The target is a DUF362 domain-containing protein.

Target sequence: MCYYTGLGMTASGLASCAWPGSWTETEQQMERNSESSYYANTEPGLAGKEPTDTSKVFMVKTRNREEGVKRLLTLLGPLAYEGKTILVKPNFNTADPAPGSTHNDTLRQLLIELKAAGPSSIAVGERSGPPLTENVLKQKGVIELWEQLGITLINYDKLSPDGWVKFWREGLHWKDGFYVAKPVLDADVNIGTCTLKTHAYGGVFSMSLKLAVGITPRRGYSLMSELHSSPHMGKMIAEINLAYTPDFVLMDGVDVFVDGGPDRGTSREANVMLLSRDRIALDAVGLAILKDLGSNREIMEVPIFKQEQISRAVELGLGVRNADQIEIITDDKESKQYASRLEKILRE

Starting binder sequence: MEVELTIEEGKEKEVELDIIKLKIKFKDDLLEVKIYRKDDPEEKEKGKLIRTPKMDGDEFVEEFVVDDKVYELVKIREGDKIKVKAEKIKD

Computed backbone of the complex, before any changes:
């Protein structure tokens, strides 16, 4: 892997690379990868849902993140992870406090619960957005804690070129497809943690579907510039989700952004945490929560299933097709009352 | 083709690079970079980058596009100052 050296970005120990961000290096890397074997995600469980199928979204009202994780996993039921390799993808786009990034307490408790399920290994895999991933990890203060828990860290910024696998499929808005971190494809189980927020730079919101942006290269190949300059940004975000299917995503909505984001925005205490095996259902409920709280125009004036990320994910068969296929499951009276309110908002 | 500058809290600076002009403002610990075509008398904003490094030594890297040309902008936190570098990386 070549280093980014023009502005002080370097990977330790290697000095043979061209300047960081050089499209000459990027073009050579894309040419090599375009000649490699192409993998399409073809798992049978990725087929779209039948019109009568439903997906559950587990939801609890709480401001205690550890309690919320435990309640959600109790609602989900037993985890069949004995002997499996688990890869967790948090939202560490930056090190900003929640909802700017995944809260440390949420991730810590999730990792503890996963470890109790008897996997052969647990890794946390991530690459950050603008900041260097190493610096985000230091600022979050998580490295020593994860070592104490026996958690392996995979910094995707450190992957060699053959650690990225090209994904291509007919009909993508990505001109020549995109690349996916090989650890995502190698893990037996993928699990996501996301925040509940709007996104000022495009895509309108950043929840479970947008987590997938972080499984693609941060730099090189011009993928981030292609994404952010495209009139089809929401569709392109959804399309990355073809490359993997997390067993579930946990959404931390204790604090949310109702405007701005992804790293700084207008905060609200929503005191809600959610979990689903269906990314469309999860994000749809997240959008209903933003509508309930009072959000920006892009949220308030657009029907949930007309949001570009959602509608494209539906077209791709990634989960439920409409609000009637979503069941919100709760564990107490307060949560049930809130679920009833959200059911109305989901339907407009 | 590359430009580099350092900016302190409360200051504004302008630089030109290739076909673009960058207007940089650092206030209230927010570094705002507004992007324009340098030959546009109406000064229509082409983009805005507001992600701001906070800790000493933080380095943020962002790509952006103007008229199909790709640029890279790097912000490096140096105490109370931020170093900004910009470069065209694809014609």

Every structure and binding effect we look at comes from computation rather than measurement.

Our first mutant is D29E+G57S+I89M. In the binder, the backbone of loop residue Asp29 hydrogen-bonds to target Arg264, Gly57 grazes target Asn135, and Ile89 makes no lasting contact. So here's the deal with this variant: it is predicted to bind far worse than the start, which remains the current lead. It cannot be placed reliably on the target. Serine may crowd a spot where glycine fits, but any of these replacements could be responsible.

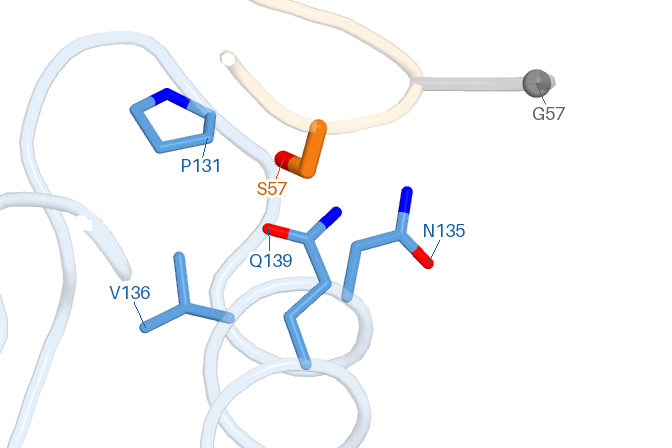
G57S is laid onto the starting pose near target Pro131, Asn135 and Gln139, with the old residue gray, the new one orange and the target blue. Each close-up shows one of several predicted models, with close polar atoms joined by dashes; some don't hold up in repeat predictions, and the text doesn't count them.

Next comes I7V+R51Y. Binder Ile7 has no regular partner on the target, while loop residue Arg51 rests against target Pro130 and Tyr201 and forms a salt bridge with Asp263. If these replacements were made, binding would probably be compromised. The model settles on no clear arrangement. Perhaps the tyrosine hydroxyl is hard to accommodate, or the smaller valine loosens the binder's fold.

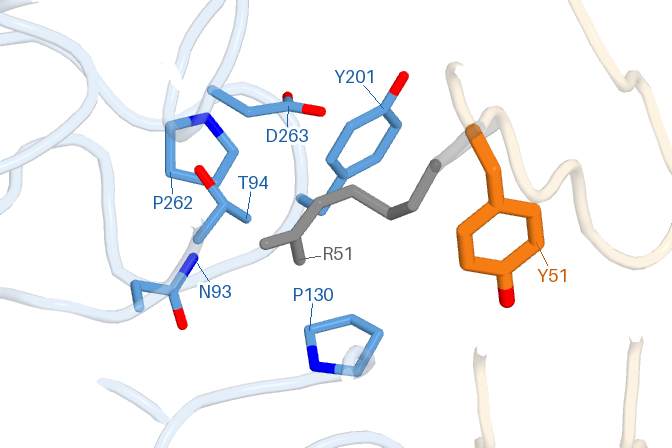
R51Y is shown among target Thr94, Pro130, Tyr201, Pro262 and Asp263.

In K48I+E62F, we change binder Lys48, which brushes target Tyr201, and binder Glu62, which lies against target Pro130. K48I+E62F is predicted to weaken binding sharply. We have no dependable complex to inspect, though making two charged strand positions hydrophobic may be costly if they remain partly in water.

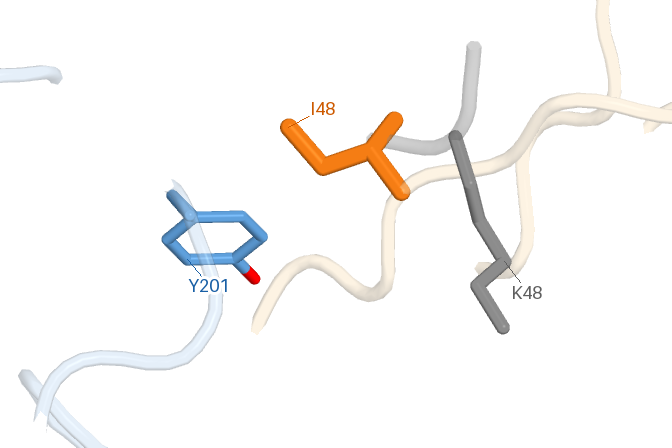
K48I is overlaid on the lead's pose beside target Tyr201.

Now take I50T+M55V, both in a binder loop. Ile50 leans on target Tyr201, and Met55 on target Gln139. The predicted effect on binding, judged against the current lead, is an improvement, and we carry both replacements forward. Thr50 now hydrogen-bonds to Tyr201, while Val55 scarcely reaches Gln139. Threonine keeps isoleucine's branching and adds a hydroxyl, which plausibly helps, although valine may contribute too.

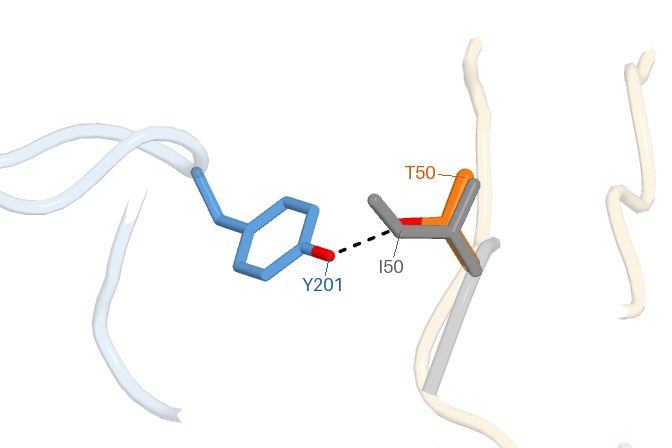
I50T appears next to target Tyr201.

K54N+D58W changes two polar contacts. Binder Lys54 forms a salt bridge with target Asp96, although it also sits near the positive target Arg264, and binder Asp58 hydrogen-bonds to target Gln139. Here's the deal with this mutant: its computed binding is much worse. Its placement is uncertain, but asparagine cannot keep the salt bridge, and bulky tryptophan is probably a poor substitute for a small hydrogen-bond acceptor.

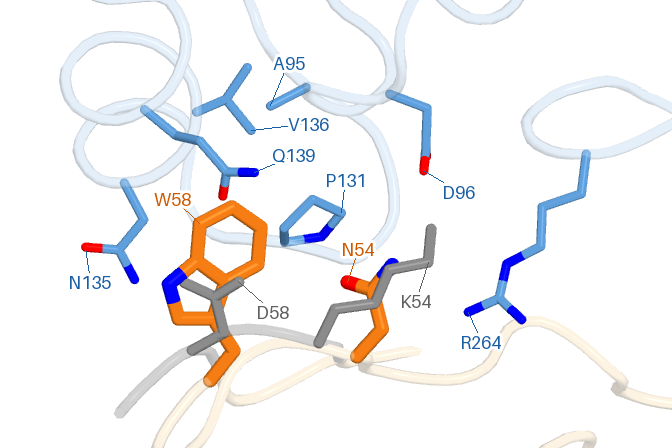
D58W and K54N are shown with target Asp96, Gln139 and Arg264.

With V55Q+E63Y, we revisit binder Val55, at the fringe of target Gln139, and alter binder Glu63, a strand residue that hydrogen-bonds to both the backbone and side chain of target Ser225. If this pair were introduced, we would expect binding to be badly compromised. No trustworthy pose emerges. Losing the carboxylate that holds Ser225 is a reasonable suspect, though the glutamine is not cleared.

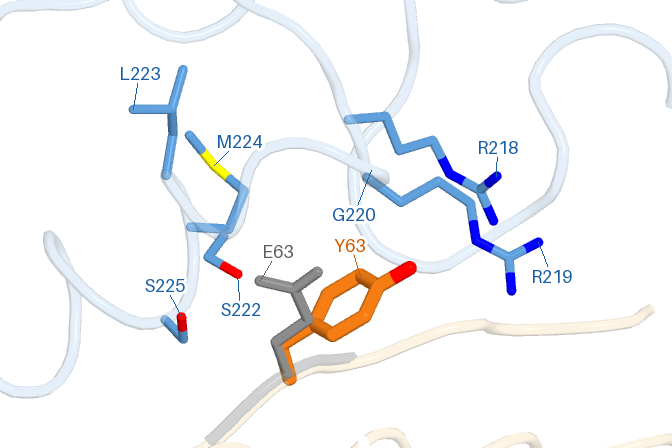
E63Y is laid onto the lead's pose near target Arg219, Ser222 and Ser225.

F60Y+E63N+F64Y stays on that binder strand. Phe60 covers target Pro130 and Pro131, Glu63 holds target Ser225, and Phe64 only skims the same serine. This combination weakens predicted binding. Tyr60 keeps the proline contacts, Asn63 touches Ser225 without hydrogen-bonding, and Tyr64 has no persistent contact. The lost hydrogen bonds may explain the decline, but so might the change at position 64.

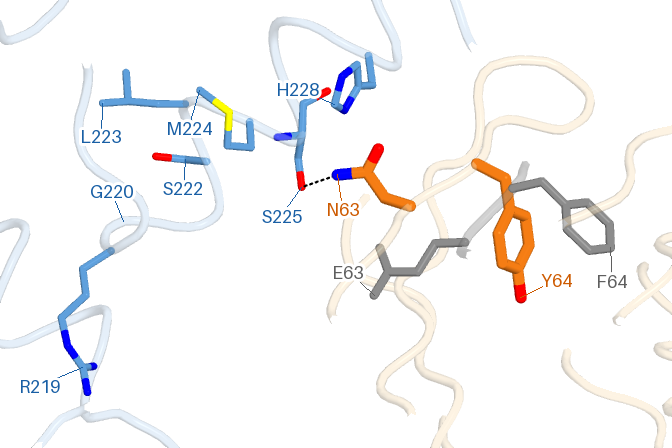
E63N and F64Y are drawn with target Met224, Ser225 and His228.

E63K+F64I again replaces the binder's hydrogen-bonding glutamate and its marginal neighbor beside target Ser225. The computed effect on binding, relative to the current lead, is a large reduction. The new contacts are unresolved. Lysine reverses the charge and cannot accept hydrogen bonds, so it probably suits this site poorly, especially with target Arg219 nearby.

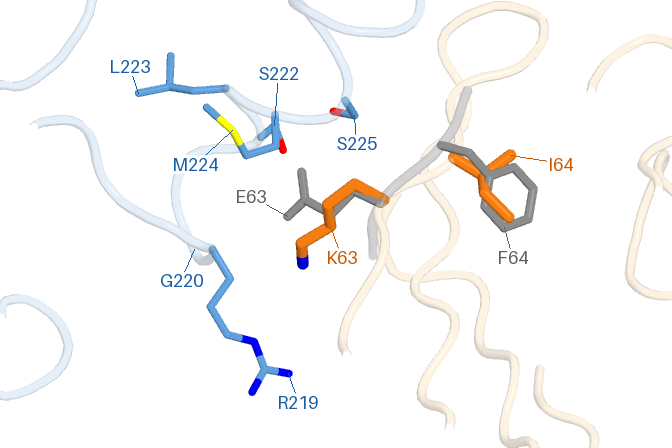
E63K and F64I are superimposed on the lead's pose near target Arg219 and Ser225.

In E63L+E72Q, binder Glu63, the partner of target Ser225, changes along with binder Glu72, which reaches from the next strand to form a salt bridge with target Arg219. So here's the deal with this pair: it is modelled to bind far worse. There is no convincing docked structure. Both carboxylates are gone, so we may be losing the hydrogen bonds and the charge pairing together.

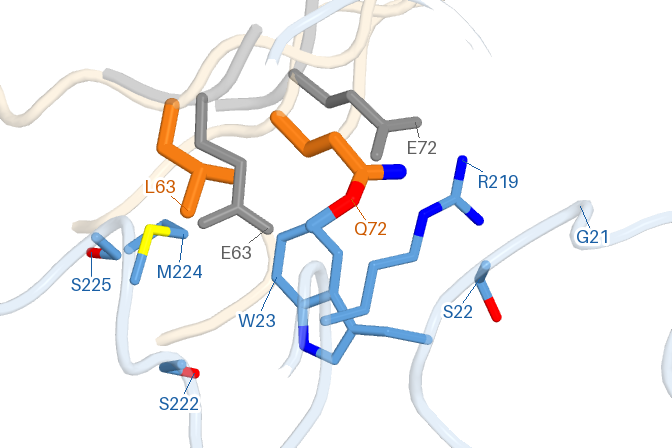
E63L and E72Q appear with target Trp23, Arg219 and Ser225.

Consider E59V+E62F. Binder Glu59 lies along target Leu132, their backbones hydrogen-bonded, and binder Glu62 meets target Pro130. If these changes were made, the prediction is that binding would be severely compromised. Again the geometry is uncertain. Valine could in principle keep the backbone bond, and E62F also appears in an earlier poor mutant, so suspicion falls on the phenylalanine, although neither case isolates it.

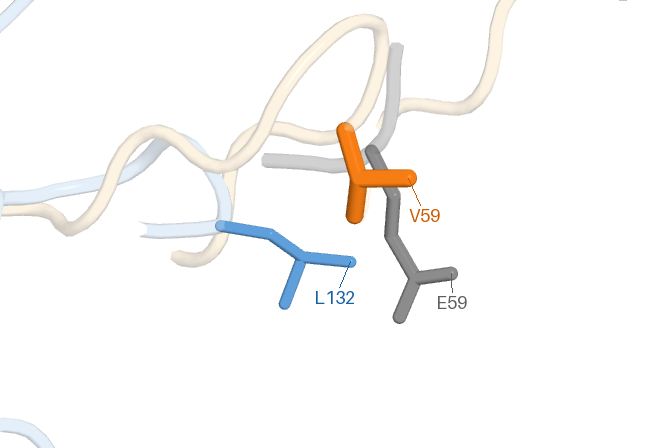
E59V is placed on the lead's pose beside target Leu132.

F64M is a single replacement of the binder phenylalanine that just reaches target Ser225. F64M is predicted to weaken binding. Methionine makes no consistent target contact, and the binder shifts position. So faint an original contact hardly explains this; the ring may instead help shape the binder's own strand.

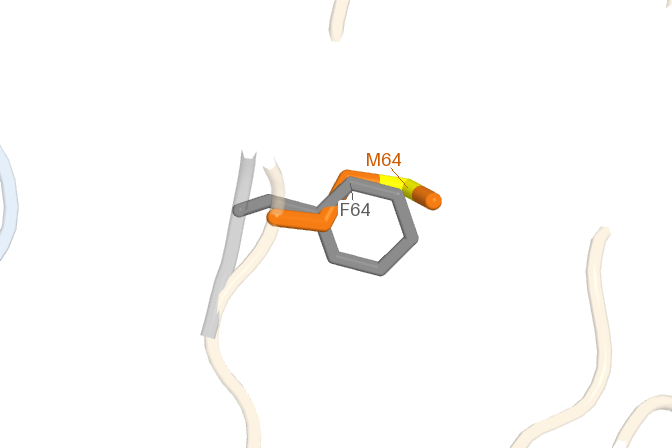
F64M is shown with the old binder laid onto the new pose and no target residue close enough to draw.

D58N+F60E+E63R spans the same strand, where binder Asp58 hydrogen-bonds to target Gln139, Phe60 sits over target Pro130 and Pro131, and Glu63 engages target Ser225. The expected effect on binding, against the current lead, is a steep reduction. We get no reliable view of the contacts. Putting a charge against the prolines and reversing another beside the serine could each be damaging.

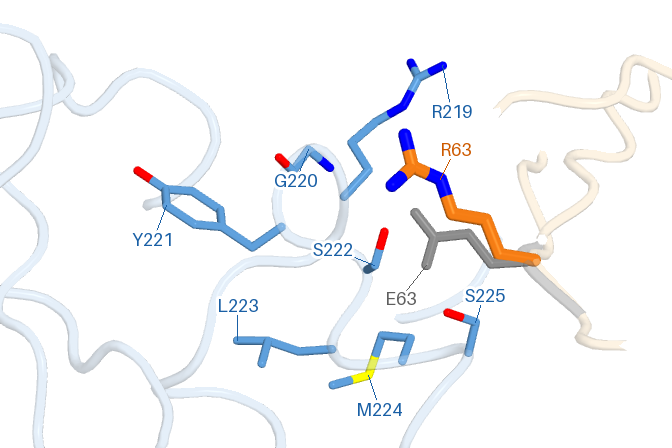
E63R is overlaid on the lead's pose near target Arg219, Met224 and Ser225.

E63S+E72W returns to the binder glutamates that pair with target Ser225 and Arg219. Here's the deal this time: predicted binding is far worse. The model cannot position this mutant with confidence. Serine may be too short to reach its partner, and tryptophan cannot supply a salt bridge.

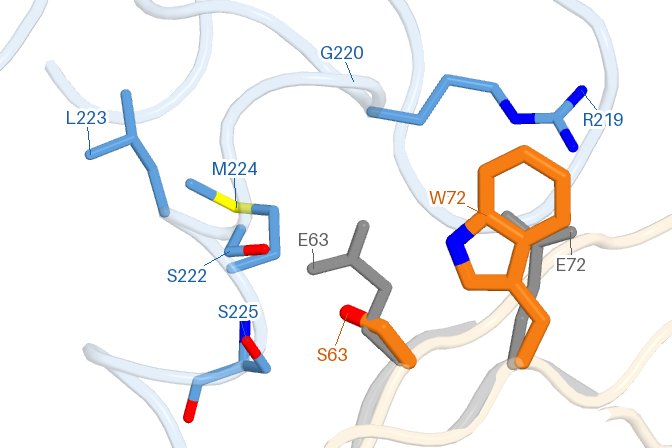
E63S and E72W are laid onto the lead's pose around target Arg219 and Ser225.

Now we take F60Y alone, changing the binder ring that rests on target Pro130 and Pro131. If F60Y were made, binding would probably be improved, so this mutant becomes the current lead. Tyr60 touches the same prolines, and the contacts do not explain the gain. Aromatic faces suit proline rings, and the hydroxyl may make an exposed edge more comfortable in water. The decline with F60Y+E63N+F64Y therefore probably comes from its other replacements.

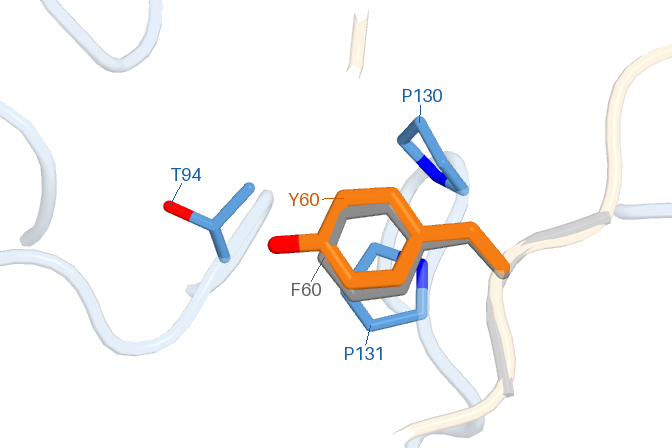
F60Y is shown with target Thr94, Pro130 and Pro131.

Further along the binder strand, V65M changes a valine that nestles against Ser225 and Ser229 on a target helix. V65M greatly weakens computed binding. Without a credible pose, the cause is unclear. Methionine may give up valine's preference for strands while offering these polar serines little in return.

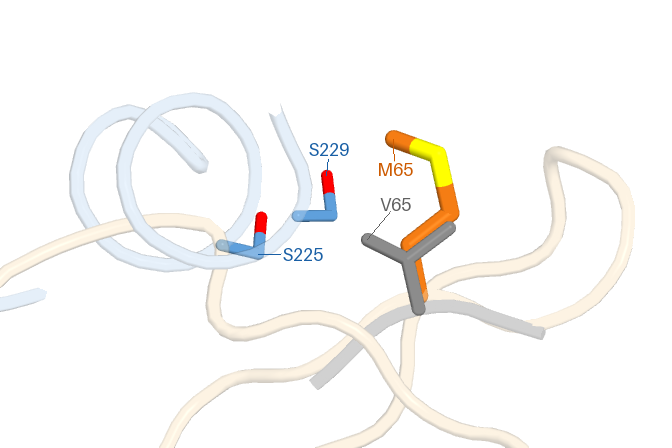
V65M is superimposed on the lead's pose beside target Ser225 and Ser229.

R51F+V65K changes that valine beside the target serines together with binder Arg51, which now contacts target Pro130, Tyr201 and Pro262 and pairs with Asp263. The modelled effect on binding, judged against the current lead, is an improvement, and both replacements stay. Phe51 gives up the salt bridge but keeps all those neighbors and adds target Thr94. Binder Lys65 touches Ser229, and binder Thr50 settles against Tyr201. A nonpolar ring plausibly suits this patch of prolines and tyrosine, while lysine, unlike methionine, brings a charged tip to a polar surface. We cannot divide the credit.

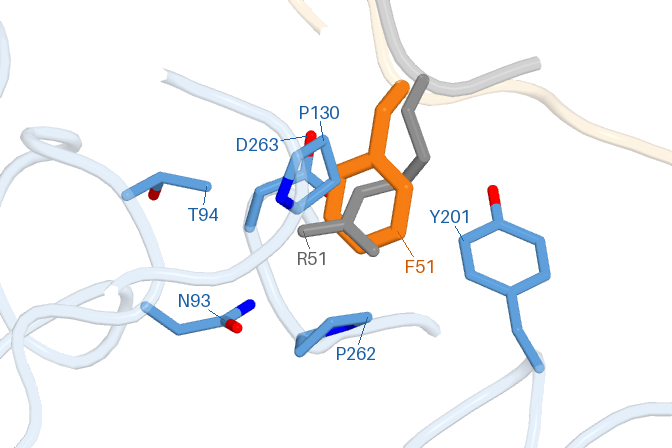
R51F is drawn among target Thr94, Pro130, Tyr201, Pro262 and Asp263.

In L49F+T50G+Y71F, binder Leu49 and Tyr71 are strand residues without stable target contacts, while Thr50 touches and hydrogen-bonds to target Tyr201. So here's the deal with this mutant: it is predicted to bind better, and it becomes the current lead. Phe49 now lies against target His228, while Gly50 hardly meets Tyr201. Binder Lys48 comes to rest on that tyrosine, and the backbones of binder Glu63 and Lys65 gain hydrogen bonds to target His228 and Ser229, respectively. The new ring and a more flexible loop may let the binder seat more closely, though no replacement is isolated.

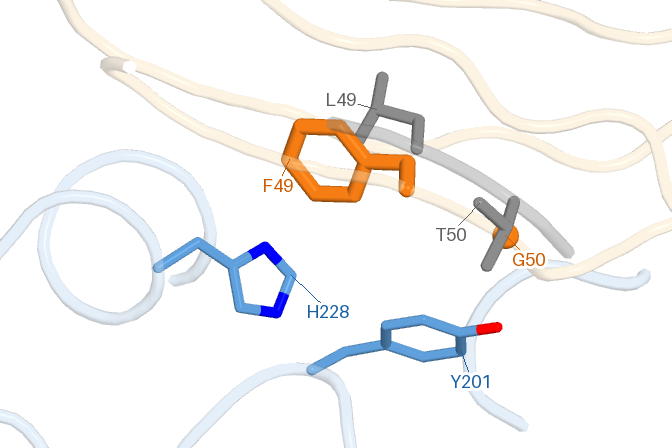
T50G and L49F appear with target Tyr201 and His228.

That mutant is our best overall, with predicted binding far better than the start and a confidently modelled interface. Relative to the start, it carries L49F+I50G+R51F+M55V+F60Y+V65K+Y71F.

Final binder sequence: MEVELTIEEGKEKEVELDIIKLKIKFKDDLLEVKIYRKDDPEEKEKGKFGFTPKVDGDEYVEEFKVDDKVFELVKIREGDKIKVKAEKIKD

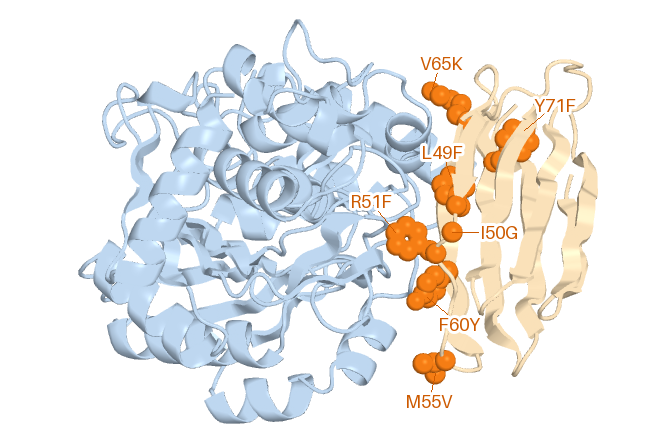
The whole final complex shows the target in pale blue and the binder in pale orange, with side chains that differ from the start as orange spheres.

So what does this target want? The predictions favor a binder strand running along the target's Pro130 loop, with binder Val61 bonded backbone to backbone with that proline. Around it they favor aromatic binder residues: tyrosine at 60 over target Pro130 and Pro131, phenylalanine at 51 among target Pro130, Tyr201 and Pro262, and phenylalanine at 49 against target His228. Only the tyrosine's benefit is shown alone. The phenylalanines, like glycine at 50 and lysine at 65, succeed in combinations.

They also favor keeping the binder's charged residues: Lys54 for target Asp96, Asp58 for target Gln139, Glu62 beside target Pro130, Glu72 for target Arg219, and Glu63 by target Met224 and Ser225. Every mutant replacing Glu63 fares worse, although each carries other changes, and its hydrogen bonds to Ser225 are absent from the final model. Finally, the predictions argue against methionine at binder position 64 or 65 and, less directly, against trading those charged side chains for bulky hydrophobic ones.